# Side-chain substitutions in a minibinder against a VOC family protein

The starting design is a helical minibinder of 88 residues, modelled against a VOC family protein.

Target sequence: MTEVKKIPEGFQNITPMLVVKDGLKAIEYYKKVFGAIDKGTMMMPDNKSVAHATLEIGNSKIMLSDEFPEMKSLSPESVGGTPVSLYLYVENVDKTFNLAISEGATSLDPVVDQFWGDRHGAIKDPFGHIWSIATHVKDLTREEMKKAAEEAFSKIK

Starting binder: GGDDDAEADRIFRQALFDVYAMLTRLYRDMLAAKMSPEEAQALLDRRVAEQRPELIEALAGLPEEDREWALRFQESFKEIILEKYRRQ

Predicted structure:
Amino acid sequence: MTEVKKIPEGFQNITPMLVVKDGLKAIEYYKKVFGAIDKGTMMMPDNKSVAHATLEIGNSKIMLSDEFPEMKSLSPESVGGTPVSLYLYVENVDKTFNLAISEGATSLDPVVDQFWGDRHGAIKDPFGHIWSIATHVKDLTREEMKKAAEEAFSKIK
Amino acid sequence: GGDDDAEADRIFRQALFDVYAMLTRLYRDMLAAKMSPEEAQALLDRRVAEQRPELIEALAGLPEEDREWALRFQESFKEIILEKYRRQ
Repeated sequence: MTEVKKIPEGFQNITPMLVVKDGLKAIEYYKKVFGAIDKGTMMMPDNKSVAHATLEIGNSKIMLSDEFPEMKSLSPESVGGTPVSLYLYVENVDKTFNLAISEGATSLDPVVDQFWGDRHGAIKDPFGHIWSIATHVKDLTREEMKKAAEEAFSKIK
Repeated sequence: GGDDDAEADRIFRQALFDVYAMLTRLYRDMLAAKMSPEEAQALLDRRVAEQRPELIEALAGLPEEDREWALRFQESFKEIILEKYRRQ
């Protein structure tokens, strides 16, 4: 008999599970902005709310659902924020960041080259989830990191 | 050393990123909580002091000048975050 795989094929050990208001709209946003691929969506009986969806972004997966207040499954919009940020590496952070904003995200940090070698920006998406979006652009030595950080200090107002 | 230097660079990068992530998260938390400048300074001072031994341990295998630089970076970035908060 073939043993059941303890970690299902195509999953990593950690998969973020996001709760949103309007799960269908969120799926379309993540498909458009992050290039997400819908790997399966289950609707609630009302055929309006998402009970569970699995999306693939690059080599990773996220899950999402609409709110289910009876089980205290609430979105960042309902609780007034989130303590979690998702760090997403993409091929072109400028393109992805600008698309995220044009589709309704709020900028938290503009895209800049950071002293750790990533070109990085941060957004709050229309559903209240926080994303750091980055492209790794350079493997900096310790001396290069020190110099970049010192230059950044001189420009902070 | 190529491989040893690359590993040291990765360790150093992670340590600096951890300082950055902690302080920028505190900035957002202070804004959300609408803290007074005095409360914000106290919070930043406490969290920097709490992080310092972790930073020293993380960099224990690196040259002393790299550890000393990282500690100065942490303190300087704290002051930058505090100044930014006072201006908002």

All structures and changes in binding described here are computer predictions rather than laboratory measurements.

The binder meets the target with helices 1 and 3. On helix 1, D5 and D9 form salt bridges with target R142, while F12 rests against target R142, M145 and K146. Further along, L16, F17 and Y20 cover an aromatic patch made of target Y87, F115 and W116, and R28 pairs with target D109. On helix 3, D66 pairs with target R142 and K146, W69 lies against target K146 and A149, and F73, S76, F77 and I80 gather around target F153.

Each trial modifies the best design so far, called the current lead, and is compared with it.

## Trial 1: D66Y

D66Y is expected to reduce affinity greatly. On helix 3, D66 forms salt bridges with target R142 and K146, although it also lies near the target's acidic E143. The variant cannot be placed reliably, but losing the negative charge is a plausible cause. The starting design remains the current lead.

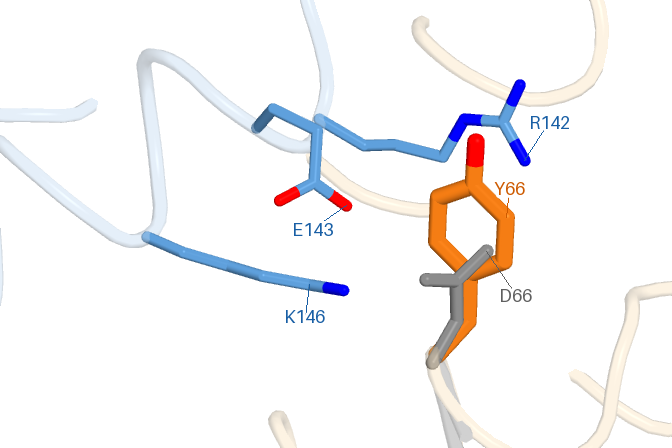
D66Y laid onto the earlier design's pose, with the old side chain gray, the new one orange and target R142, E143 and K146 blue. Here and below, any dashes link polar atoms that lie close in one sampled model; the text counts only contacts that most of the models share.

## Trial 2: D5Q, D9W and F77M

With D5Q, D9W and F77M, the modelled interaction gets much weaker. Both helix 1 carboxylates that pair with target R142 disappear, as does a helix 3 ring against target F153. No dependable binding arrangement emerges, and the three effects cannot be separated.

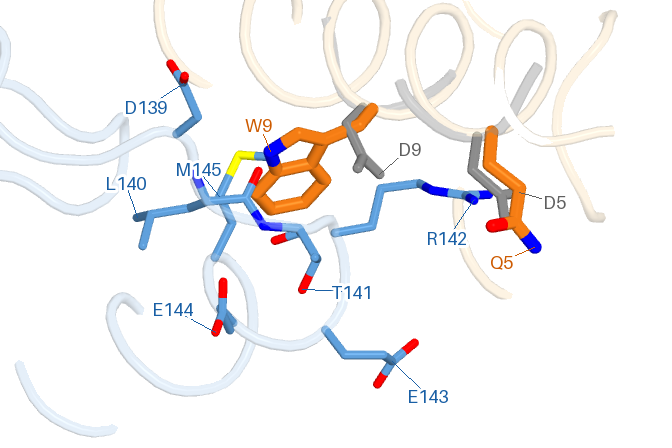
D9W and D5Q laid onto the earlier design's pose, near target T141 and R142.

## Trial 3: L16Y

L16Y gives a poorer predicted binder. The helix 1 leucine sits against target F115, and a larger, rigid ring with a hydroxyl may fit that space badly. The variant's placement is too uncertain to confirm this.

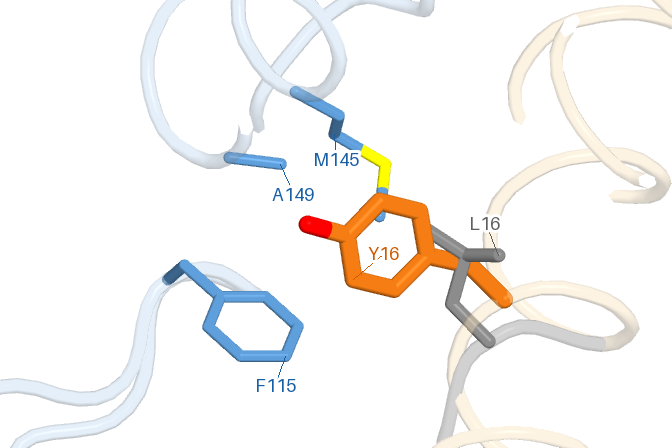
L16Y beside target F115, M145 and A149.

## Trial 4: A21F

A21F is predicted to stabilize the complex. Alanine at this helix 1 position makes no consistent contact, whereas phenylalanine reaches target Y87, W116 and H120. The ring probably helps by covering aromatic surface beyond the reach of a methyl group. This variant becomes the current lead.

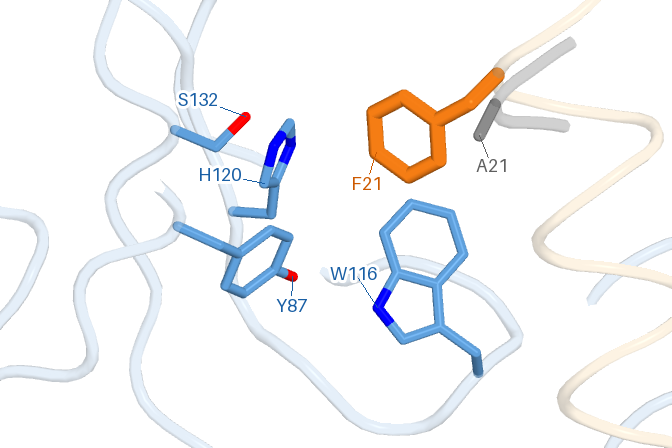
A21F with target Y87, W116, H120 and S132.

## Trial 5: D5T, R25K and F73P

Together, D5T, R25K and F73P are expected to reduce affinity sharply, and the binder's position becomes uncertain. In the current lead, D5 pairs with target R142, R25 grazes target P83, and F73 lies against target F115, A149 and F153. Proline removes that ring and may distort helix 3, though the charge lost at position 5 could also matter.

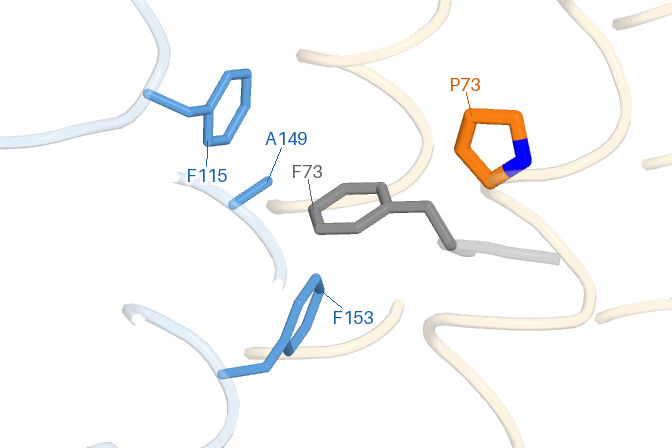
F73P with target F115, A149 and F153.

## Trial 6: S76W

S76W leaves predicted affinity about the same. In the current lead, this helix 3 serine has no persistent contact, while tryptophan reaches target F153. An added contact need not bring a benefit, and the substitution is not kept.

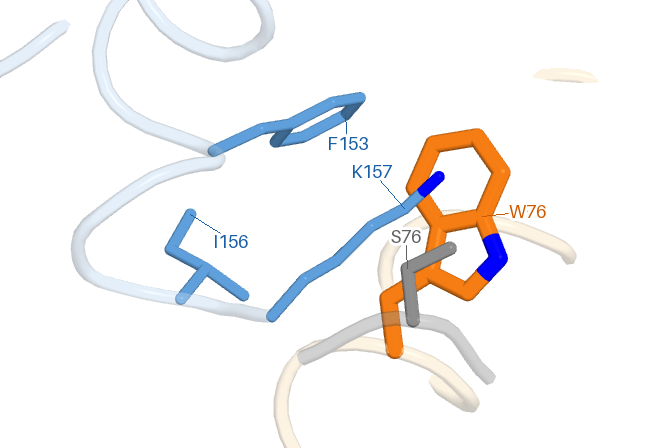
S76W near target F153, I156 and K157.

## Trial 7: A8D, D9S and F73W

The modelled interaction is essentially unchanged by A8D, D9S and F73W. On helix 1, S9 gives up the salt bridge to target R142 and D8 forms one, so the two may offset each other. W73 keeps the phenylalanine's partners, target F115, A149 and F153. Elsewhere, binder F77 gains contact with target I156, while F17 loses target Y87 and F21 loses target W116. The current lead stays.

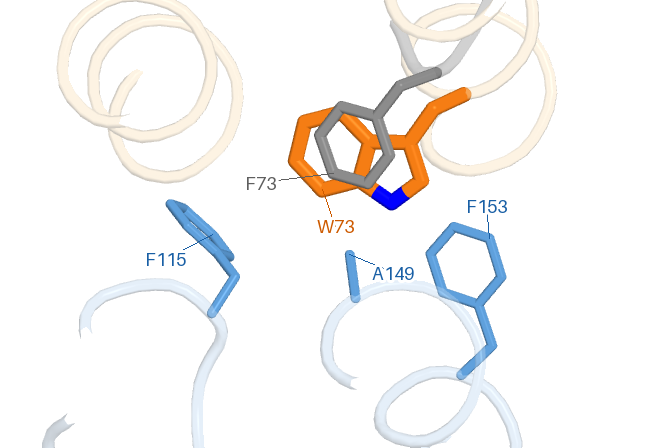
F73W against target F115, A149 and F153.

## Trial 8: R25M

R25M makes little difference to predicted binding. The helix 1 arginine only brushes target P83, and methionine similarly skims target P83 and S85, suggesting a peripheral position. A salt bridge appears between binder E83 and target K155, but the variant is not carried forward.

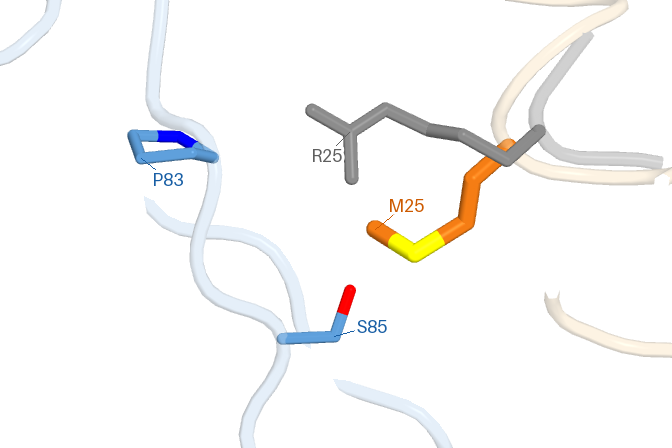
R25M beside target P83 and S85.

## Trial 9: D5E, L16M and F17M

Combining D5E, L16M and F17M is expected to enhance affinity greatly. All three lie on helix 1. E5 retains the salt bridge to target R142 and adds a backbone hydrogen bond with it. M16 still meets target F115, and M17 still meets target Y87 and W116.

Flexible methionines may adapt better to these rings, but the largely unchanged contacts do not explain so large a gain, and no single substitution can take the credit. All three join F21 in the current lead.

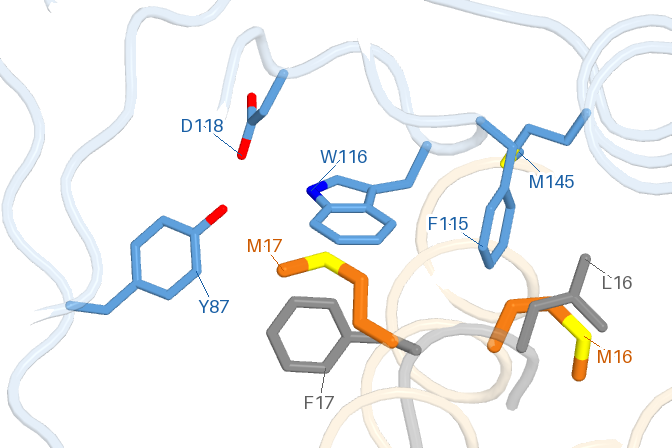
F17M and L16M with target Y87, F115, W116, D118 and M145.

## Trial 10: Y20A, R25M and D66L

The variant carrying Y20A, R25M and D66L is a far poorer predicted binder. A20 still touches target W116 but lacks the tyrosine's contact with target F115 and hydrogen bond to target Q114. M25 loses the hydrogen bond that R25 now makes to the backbone of target P83. L66 rests against target R142 and K146 without pairing with their charges. Any of these losses could contribute.

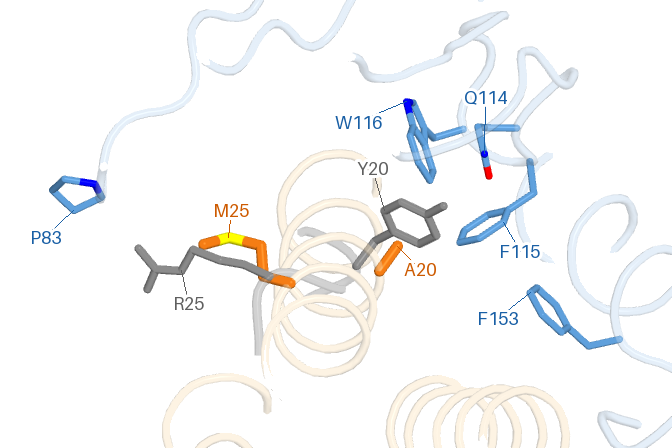
Y20A and R25M with target P83, Q114, F115 and W116.

## Trial 11: F12L, M17I and E65W

F12L, M17I and E65W are predicted to destabilize the complex. L12 keeps the same partners, but the branched I17 holds only target W116 and loses target Y87. On helix 3, W65 removes a negative charge near target E143 and scarcely reaches target K146. Binder R13 also loses its salt bridge to target D118 and its hydrogen bond to the backbone of target W116, which new contacts elsewhere apparently do not make up for.

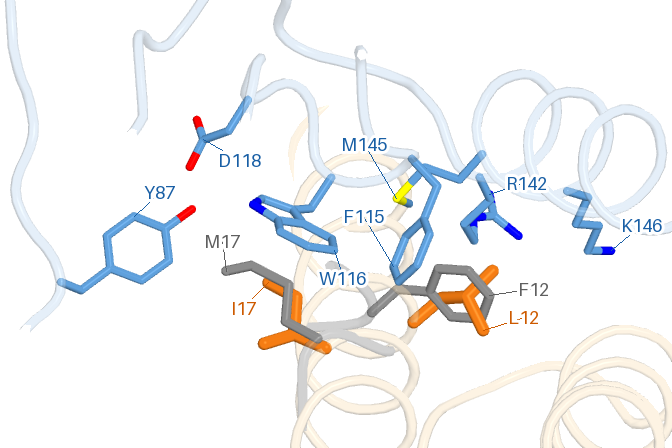
F12L and M17I with target Y87, W116, R142, M145 and K146.

## Trial 12: A8L, F21E and F77Y

After A8L, F21E and F77Y, the modelled interaction gets weaker. L8 stays against target R142, and Y77 against target F153. The clearest change is at position 21, where glutamate gives up target Y87, W116 and H120 and only grazes target S132. A carboxylate probably suits this aromatic patch poorly, although it is not tested alone.

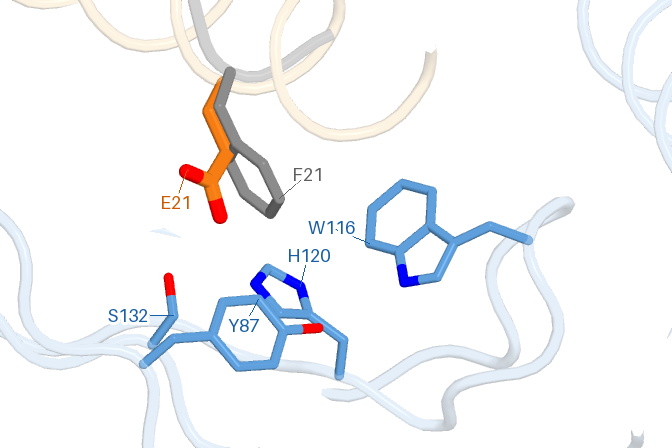
F21E with target Y87, W116, H120 and S132.

## Trial 13: A8L, D66S and R72P

A8L, D66S and R72P yield a poorer predicted binder. L8 again touches target R142, but the short, neutral S66 forms neither of the aspartate's salt bridges. P72 loses a hydrogen bond to the backbone of target K157 and may strain helix 3. Either helix 3 change could account for the decline.

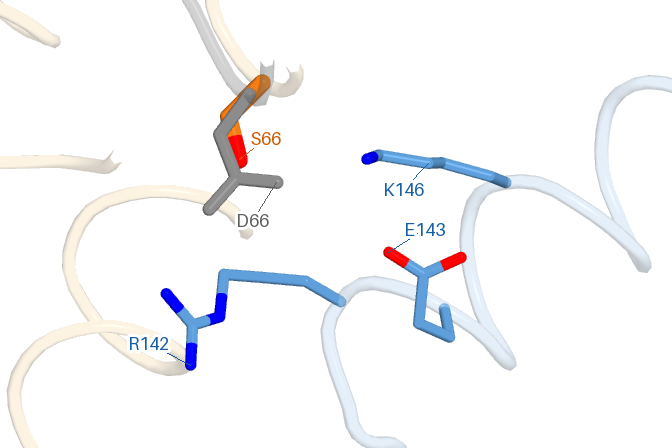
D66S near target R142, E143 and K146.

## Trial 14: F12Y, Y20R and E79G

The set F12Y, Y20R and E79G is expected to reduce affinity. Y12 preserves the phenylalanine's contacts. R20 remains against target F115 and W116, exchanging the hydrogen bond to target Q114 for a salt bridge with target D109. G79 loses a marginal contact with target K155. The cost may come from the missing ring at position 20 or from glycine loosening helix 3.

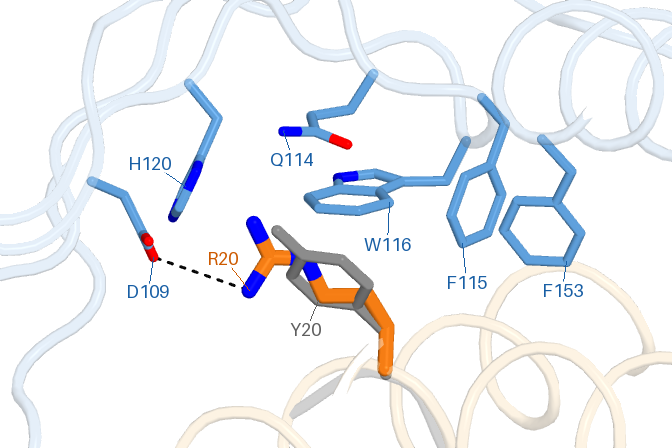
Y20R with target D109, Q114, F115 and W116.

## Trial 15: D66P, R72V and E83R

Introducing D66P, R72V and E83R is predicted to destabilize the complex. All three helix 3 positions disengage: 66 from target R142 and K146, 72 from the backbone of target K157, and 83 from its salt bridge with target K155. Binder E65 picks up a salt bridge to target K146, seemingly too little to compensate.

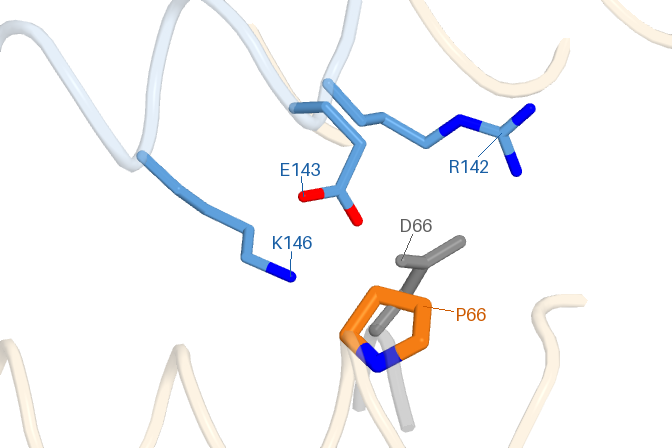
D66P near target R142, E143 and K146.

## Trial 16: F12Y

F12Y alone leaves the modelled interaction about as strong as before. Either ring lies against target R142, M145 and K146, so the hydroxyl appears tolerated. This points toward Y20R, E79G or both as the cause in trial 14. The current lead keeps F12.

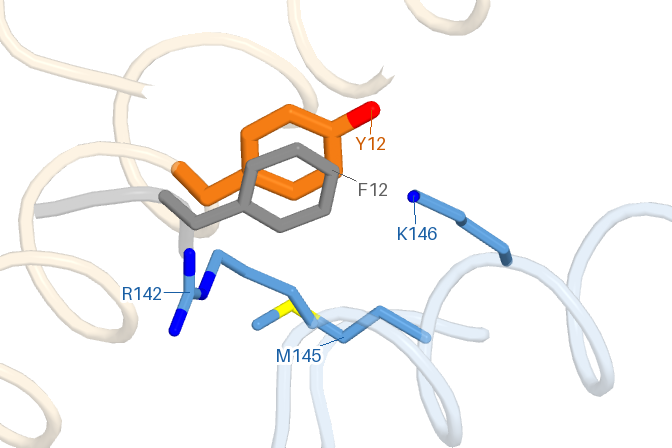
F12Y against target R142, M145 and K146.

## Trial 17: M17E, R25M and E65R

With M17E, R25M and E65R, the design is a poorer predicted binder. E17 hydrogen bonds to target W116, but loses target Y87 and brings a negative charge near target D118. R65 likewise sits near a charge of its own sign, target K146, and M25 drops the hydrogen bond to target P83. Since R25M alone is neutral in an earlier design, the two new charges are likelier causes.

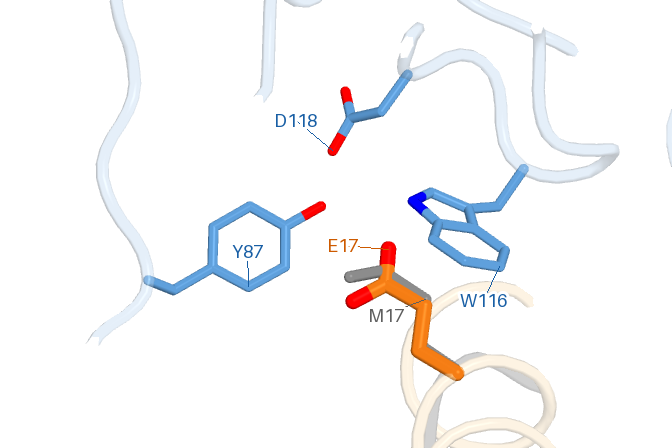
M17E with target Y87, W116 and D118.

## Trial 18: A8L, Y20T and R28E

A8L, Y20T and R28E make the modelled interaction weaker. L8 keeps its contact with target R142. T20 retains target W116 but loses target Q114 and F115. Reversing the charge at position 28 on helix 1 removes both the salt bridge to target D109 and the contact with target L108. The losses at 20 and 28 are both plausible causes.

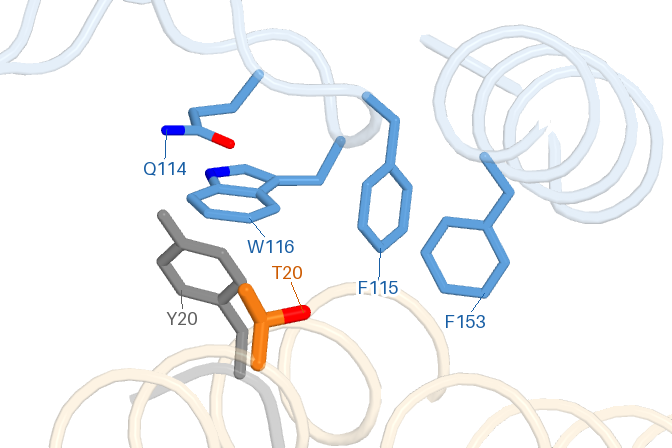
Y20T with target Q114, F115, W116 and F153.

## The best design

The trial 9 variant ranks highest and is a far better predicted binder than the starting design. It carries D5E, L16M, F17M and A21F.

Final sequence: GGDDEAEADRIFRQAMMDVYFMLTRLYRDMLAAKMSPEEAQALLDRRVAEQRPELIEALAGLPEEDREWALRFQESFKEIILEKYRRQ

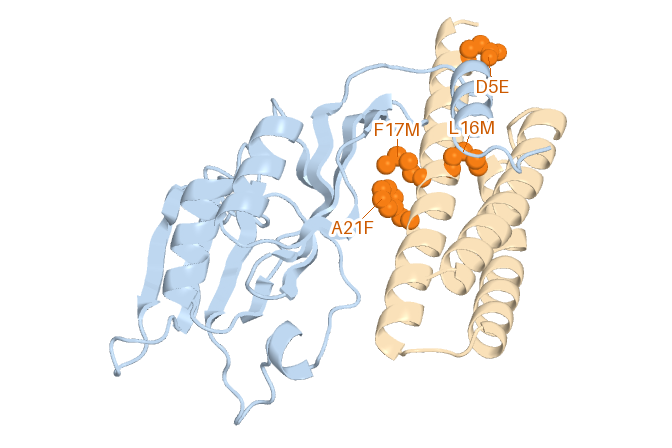
The whole final complex, with the target pale blue, the binder pale orange and the side chains that differ from the start as orange spheres.

## What this target wants from a binder

The predictions favor hydrophobic side chains on helix 1 over target Y87, F115, W116 and H120. Phenylalanine at binder position 21 has the clearest support, because it improves the design on its own. Methionines at 16 and 17 are favored as a group with E5, and tyrosine at 20 supplies both a ring and a hydrogen bond.

Around this patch, the models favor complementary charges: acidic binder residues at 5, 9 and 66 facing target R142, with 66 also reaching target K146, and arginines at 13 and 28 facing target D118 and D109. Aromatic residues at binder positions 12, 69, 73 and 77 cover the target stretch from R142 to F153.

Disfavored variants remove the charge at binder position 66, put tyrosine at 16, place glutamate at 17 or 21, take the ring from 20, or introduce proline into helix 3. Of these substitutions, only D66Y and L16Y are tested alone, so the other warnings are inferences from combinations.